# A nanobody against a bacterial CHC2 zinc finger protein

The target, a bacterial CHC2 zinc finger domain-containing protein: KSPIEEIIGEHVQLRNSGGGNLKGICPFHDEKSPSLSVSPPRGLYYCFGCQAGGDVTRFLRDIEHLDFSEAVERLASRANITLR

The starting nanobody: QVQLQESGGGLVQPGGSLRLSCAASGFTDDNYWMGWFRQAPGKEREFVAASESGGGSTNYADSVKGRFTISTDNAKNTVYLQMNSLNSGDTAVYYCAAIVYIPYDRYGGGFESYWGQGTQVTVSS

Computed backbone of the complex, before any changes:
């Protein structure tokens, strides 16, 4: 329900890279070149530089240091706000 | 289990071309990317190129854009890397990778990577 582009975009400047994917500089390791790929249709991200990746729940756990339940609650809260 | 077999490496002069192949077996429906990484002596392994399963997008490292082309033959579960305009900076062991999405209910979904044994590419005059 919560778009992965919106959530990752709060942490990473994303730009279109063709094929429906977005690119950005990975927030999980130091790099100068964008190696983070985000696929909104699949709801997945993957960094080719450090191999971090997964769905939006995994992203929230890793970037905000949440446990699984907290990440799910964060996503549900965003979906309720967005639906208004 | 995913098994990967690379081939096509070798010695080539600057400006030359090579085509690497990687045959995969034990392929799962949930693999998301197949592609290539490389590692030069004394350096960390770096991304080269990847193709999304099912004919989606491709991604290239900036250092190889315009010179390398990744392609797939889904009938043979094979990914190819066409390397043109090679230079000494391309000398490395090239590894095929299968990057597989693993869904998890409790922890969020993630990826696991499977690697081939590597094939040496040497660009030398």
């Amino acid at each position: 329900k919560s778009p992965i582009e919106e959530i990752i975009g709060e942490h990473v400047q994303l730009r279109n890279s063709g094929g429906g994917n977005l690119k950005g500089i990975c927030p999980f390791h130091d790099e100068k070149s964008p190696s983070l790929s985000v696929s909104p249709p699949r709801g997945l991200y993957y960094c080719f530089g450090c191999q971090a990746g997964g769905d939006v729940t995994r992203f929230l756990r890793d970037i905000e240091h949440l446990d699984f339940s907290e990440a799910v609650e964060r996503l549900a809260s965003r979906a309720n706000i967005t639906l208004r | 289990q995913v098994q990967l077999q690379e081939s096509g490496g070798g010695l080539v002069q600057p400006g030359g071309s090579l085509r690497l192949s990687c045959a995969a077996s034990g392929f799962t429906d949930d693999n998301y990317w197949m592609g290539w990484f490389r590692q030069a002596p004394g350096k960390e392994r770096e991304f080269v190129a990847a193709s999304e399963s099912g004919g989606g997008s491709t991604n290239y490292a900036d250092s190889v854009k315009g010179r390398f082309t990744i392609s797939t033959d889904n009938a043979k579960n094979t990914v190819y890397l066409q390397m043109n305009s090679l230079n000494s900076g391309d000398t490395a062991v090239y590894y095929c990778a299968a990057i597989v999405y693993i869904p998890y209910d409790r922890y969020g979904g993630g990826f696991e990577s499977y690697w081939g044994q590597g094939t040496q590419v040497t660009v030398s005059s």

The site centred on target strands carrying L44 and Y46, with F48 in an adjoining loop. Polar target residues surrounded this hydrophobic patch, including N21, R42, D55, R58 and R61. The binder's CDR2 loop met N21 and R42, its W33, F47, A50 and N59 gathered around F48, and CDR3 reached across L44 and Y46 toward D55 and R61.

All structures and binding outcomes here were computed predictions, not measurements. Numbering runs sequentially along each chain, without an antibody scheme. Each candidate was built from and compared with the template, the best design up to that point.

## CDR3 beside target Y46 and D55

The first candidate, Y32->E + I99->A + D105->G + G109->L, had far lower predicted affinity than the start. It could not be placed reliably on the target, so only the old contacts offered clues. Binder I99 had rested on target Y46, and binder G109 had hydrogen-bonded to target D55 through its backbone. Alanine may have left a gap, while leucine may have blocked the close approach that glycine allows.

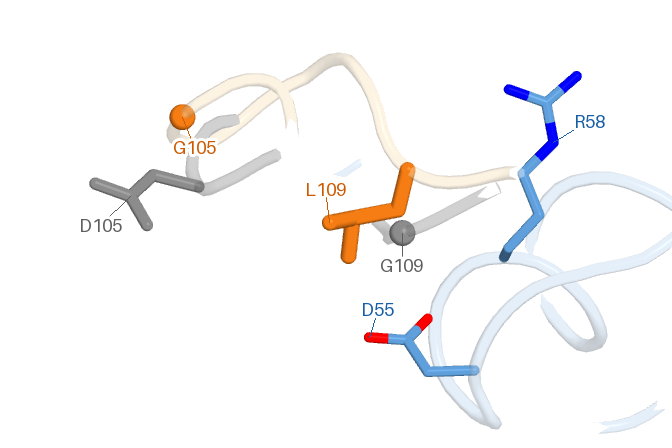
G109->L and D105->G near target D55 and R58, with old side chains gray, new ones orange and target residues blue. Each close-up shows one of several predicted models, with close polar atoms joined by dashes; the discussion ignores those that don't recur across predictions.

With N59->R + G108->Q + F111->Y + S113->A, predicted affinity was far lower and the binding geometry uncertain. Binder N59 had touched target F48, while binder F111 had covered target L44, Y46, G53 and G54. Glycines let a ring lie close to the backbone, possibly leaving little room for an added hydroxyl.

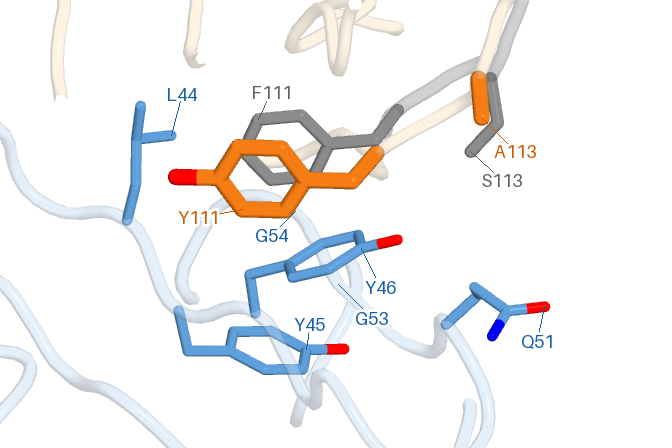
F111->Y and S113->A, laid onto the template's pose, with target L44, Y46, Q51 and G53.

Y32->L + G109->Q + G110->N + F111->K also gave far lower predicted affinity, with no dependable complex. Putting a charged lysine where the binder's ring had met the hydrophobic patch was plausibly costly, though two CDR3 glycines disappeared at the same time.

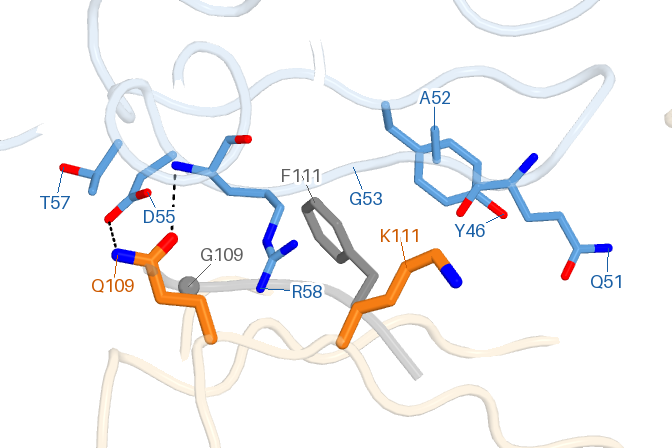
F111->K and G109->Q with target Y46, G53, D55 and R58.

Predicted affinity was far lower for Y32->I + Y107->H + G109->Q + G110->N. The binder found no convincing position despite keeping F111. That suggested the preceding stretch of CDR3, which had contacted target D55 and R61, mattered too.

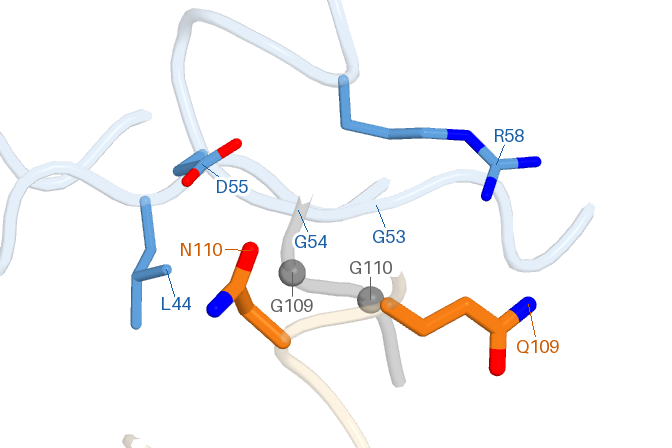
G110->N and G109->Q with target G53, G54, D55 and R58.

## CDR2 and CDR3 on either side of the patch

E52->I + G55->S + Y107->R + G110->Y had higher predicted affinity and became the template. Binder I52 gave up the salt bridge to target R42 but lay against R42 and N21, and binder S55 brushed target G18, G19 and N21. Binder position 107 moved from target R61 to F68, while Y110 had no consistent partner.

The pose shifted, bringing binder W33 to target S37 and L44 and breaking the hydrogen bonds from binder G109 to target D55. These mixed changes did not single out a cause for the gain.

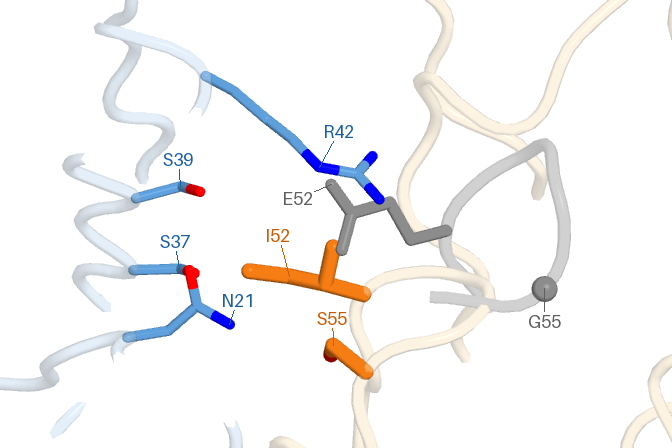
E52->I and G55->S with target N21, S37, S39 and R42.

Against this template, A50->I + N59->Y + R107->V + F111->Y had far lower predicted affinity and no trustworthy pose. Binder A50 and N59 had both bordered target F48, with N59 also hydrogen-bonding to the target backbone at P34 and L36. Larger side chains may have crowded that corner.

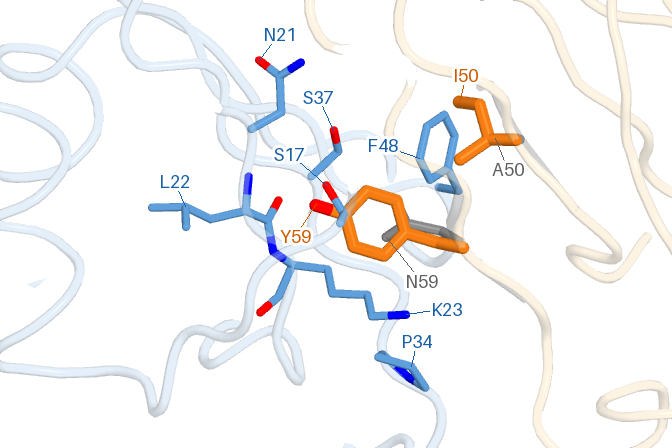
N59->Y and A50->I, laid onto the template's pose, with target K23, P34, S37 and F48.

N31->V + T58->Y + G108->L + F111->L left predicted affinity far lower and the complex unresolved. Valine lacked the polar side chain of binder N31, which had hydrogen-bonded to target R42. Leucine at binder 111 was still hydrophobic, but perhaps fitted target Y46 and G53 less well than a flat ring.

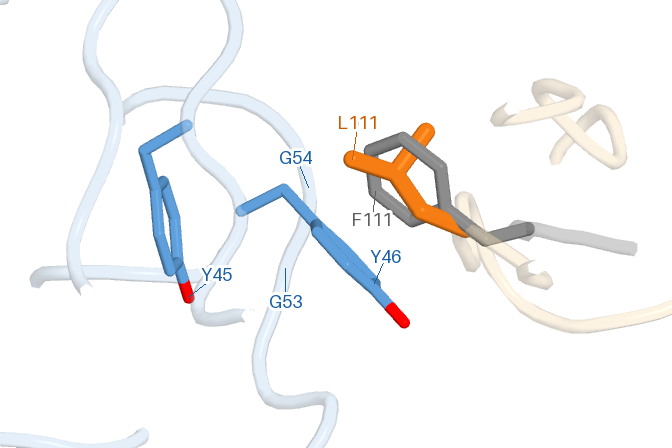
F111->L with target Y45, Y46, G53 and G54.

For I52->E + S53->N + D105->Y + R106->P, predicted affinity was higher, and this candidate became the template. The restored binder E52 formed a salt bridge with target R42 and a hydrogen bond with target N21, a good match for a carboxylate. Binder N53 kept the backbone bond to R42. In CDR3, Y105 made no lasting contact and P106 only grazed target T57.

The pose shifted again, and binder Y101 gained contact with target G54 and a hydrogen bond to D55. Binder G109 was also bonded to D55 once more, although binder W33 lost its hydrogen bond to target S37. Proline may have helped shape CDR3, but no mutation was tested alone.

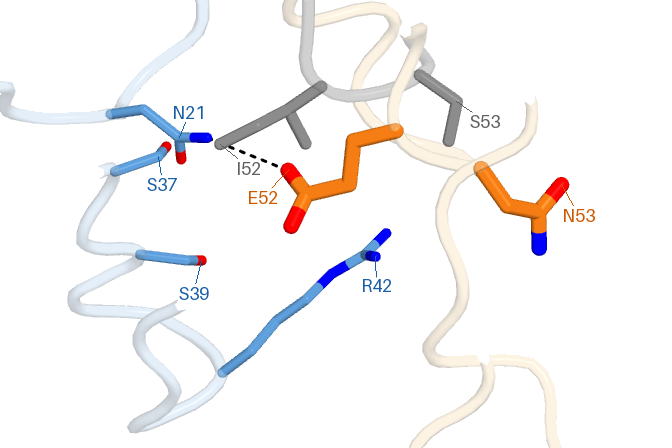
I52->E and S53->N with target N21, S37, S39 and R42.

## Around target Y46 and F48

D30->N + G54->S + S55->P + I99->L came out far lower in predicted affinity. Binder I99 had spanned target Y46 and F48, whereas the differently branched leucine reached only Y46. Binder E52 also lost its hydrogen bond to target N21, perhaps because the serine and proline reshaped the CDR2 turn.

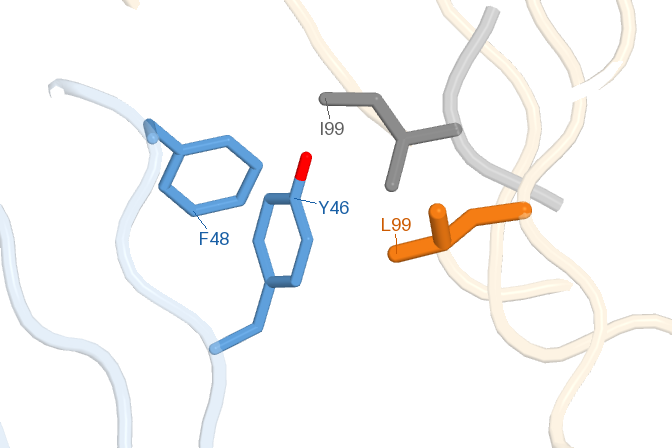
I99->L with target Y46 and F48.

Predicted affinity for N31->Y + N53->Y + G54->R + F111->W was far lower. Binder W111 stayed on the patch and gained a hydrogen bond to the backbone of target Y45, but left target G54. Binder position 53 lost its bond to target R42, and binder Y101 lost its bond to target D55. The added bulk may have unsettled both edges of the interface.

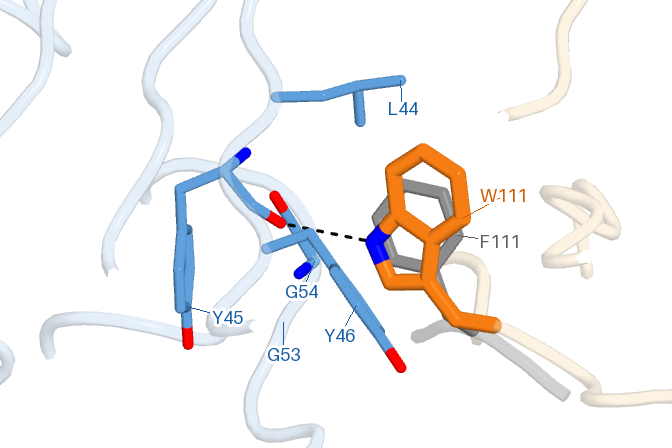
F111->W with target L44, Y45, Y46, G53 and G54.

A50->W + E52->Y + N59->F + R107->Q likewise had far lower predicted affinity. The binder's new rings all found surfaces, with W50 and F59 on target F48 and Y52 on target N21 and S39. However, the salt bridge to target R42 and the old side chains' hydrogen bonds to target N21 and K23 were gone. Aromatic packing apparently did not compensate.

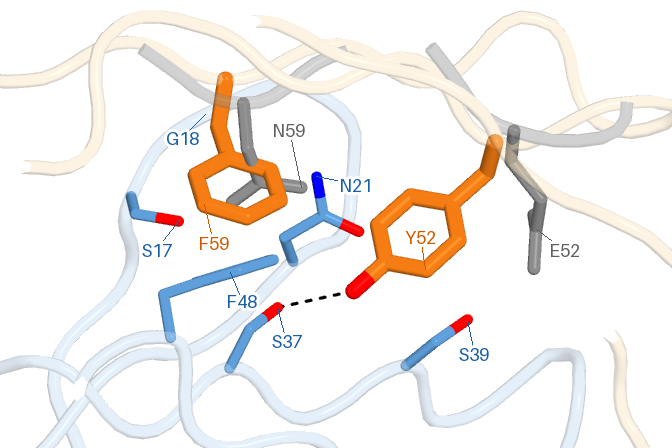
N59->F and E52->Y, with the old binder laid onto the new pose, beside target N21, S37, S39 and F48.

## The rim at target R42, D55 and R58

With N53->S + R107->G + Y110->R + S113->N, predicted affinity was far lower. Binder N113 gained hydrogen bonds to target Y46 and Q51, but binder G107 kept only a backbone bond to target R61, losing the packing. Binder R110 brought a possibly repulsive charge near target R58, and binder Y101 lost its bond to target D55.

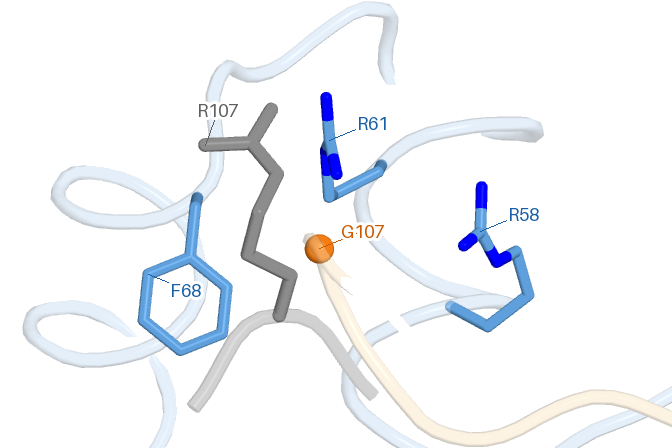
R107->G with target R58, R61 and F68.

D30->E + Y32->R + Y101->R + S113->N yielded far lower predicted affinity and no reliable placement. Binder Y101 had lain against target L44 and G54 while hydrogen-bonding to D55. Arginine could in principle pair with that aspartate, but probably replaced the ring poorly. Binder R32 may also have been repelled by target R42.

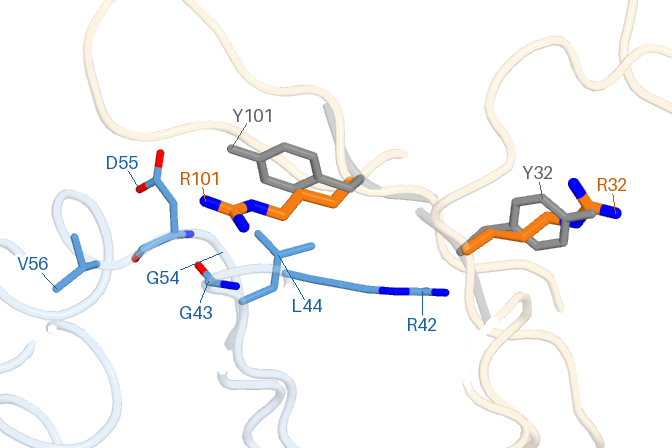
Y101->R and Y32->R, laid onto the template's pose, with target R42, L44, G54 and D55.

The candidate N53->D + S55->Y + Y104->H + Y110->D had far lower predicted affinity. Its new contacts looked attractive: binder D110 formed a salt bridge with target R58, and binder Y55 leaned on target P41 and R42. Binder N31 and W33 lost their packing on target L44 and S37, respectively, but the contacts did not readily explain so large a drop.

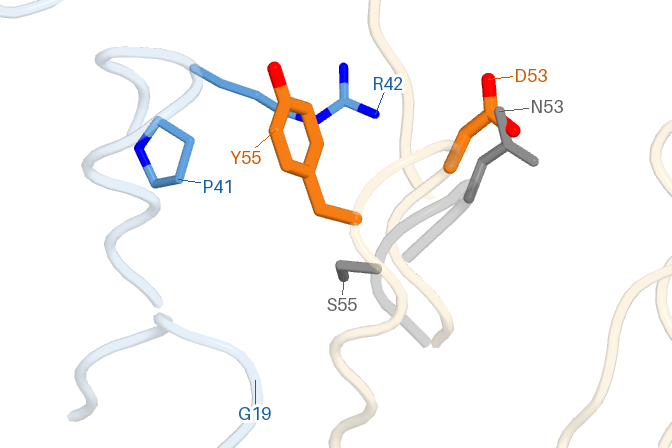
S55->Y and N53->D with target G19, P41 and R42.

Predicted affinity was far lower after W33->H + S57->V + Y101->Q + Y110->P, and the pose was uncertain. Smaller, more polar residues replaced binder W33, which had met target S37 and F48, and binder Y101, probably weakening the packing. Valine also lacked the hydroxyl of binder S57, a hydrogen-bond partner of target N21.

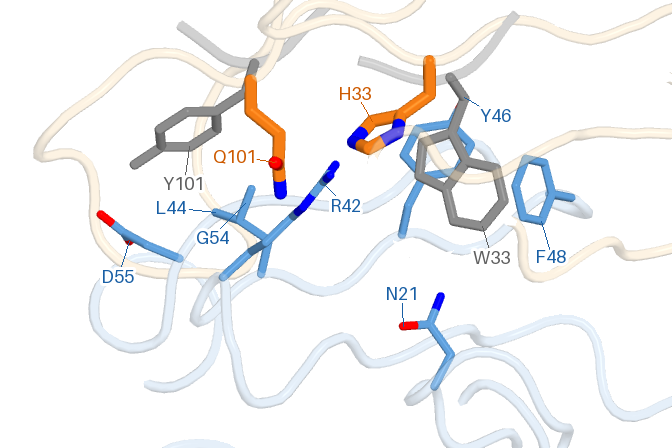
Y101->Q and W33->H, laid onto the template's pose, with target L44, F48, G54 and D55.

N53->Y + S57->A + R107->G + Y110->R gave far lower predicted affinity. Binder Y53 kept the backbone bond to target R42, but binder A57 no longer hydrogen-bonded to target N21. In CDR3, G107 lost the packing against target R61, R110 found no stable partner, and Y101 lost its bond to target D55. These losses may have added up.

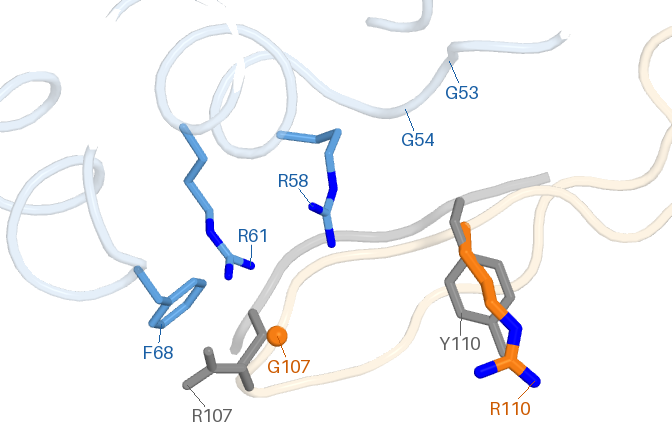
R107->G and Y110->R with target G53, G54, R58, R61 and F68.

For E52->D + Y101->D + G109->M + F111->Y, predicted affinity was far lower, with no credible arrangement of the complex. The shorter binder D52 may have struggled to reach target R42, and binder D101 risked repulsion from target D55. Methionine may have obstructed the backbone bonds from binder position 109 to target D55 and R58.

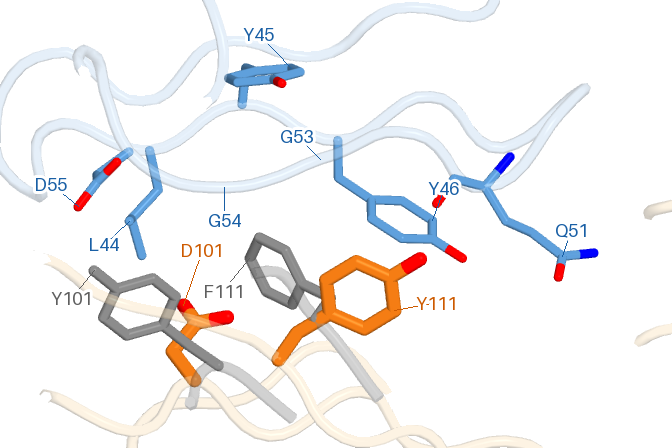
F111->Y and Y101->D, laid onto the template's pose, with target L44, Y46, G54 and D55.

## The whole interface

The best design was the template produced by I52->E + S53->N + D105->Y + R106->P. Its predicted affinity was far higher than the start's, and its interface was modelled with confidence. The net mutations were S53->N + G55->S + D105->Y + R106->P + Y107->R + G110->Y.

Its sequence: QVQLQESGGGLVQPGGSLRLSCAASGFTDDNYWMGWFRQAPGKEREFVAASENGSGSTNYADSVKGRFTISTDNAKNTVYLQMNSLNSGDTAVYYCAAIVYIPYYPRGGYFESYWGQGTQVTVSS

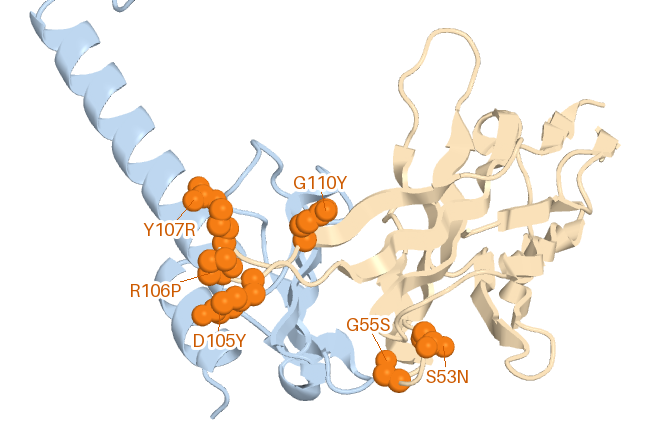
The final complex, with the target pale blue, the binder pale orange and side chains that differ from the start as orange spheres.

The predictions favored a closely fitted hydrophobic centre: binder W33, F47 and a small A50 around target F48, isoleucine at 99 between target Y46 and F48, and phenylalanine at 111 over target L44, Y46, G53 and G54. Tyrosine at binder 101 linked that patch to target D55.

At the rim, they favored an acidic binder E52 facing target R42, although isoleucine appeared in one improved candidate, and small polar binder residues, S57 and N59, facing target N21 and K23. Glycines at binder 108 and 109 offered backbone bonds to the target's D55 and R58 region, while the long binder R107 lay against target R61.

Every candidate that replaced binder Y101, G109 or F111 had far lower predicted affinity, though always alongside other mutations. The predictions therefore argued against disturbing these positions, crowding target F48, or adding a salt bridge or aromatic contact at the expense of the existing fit.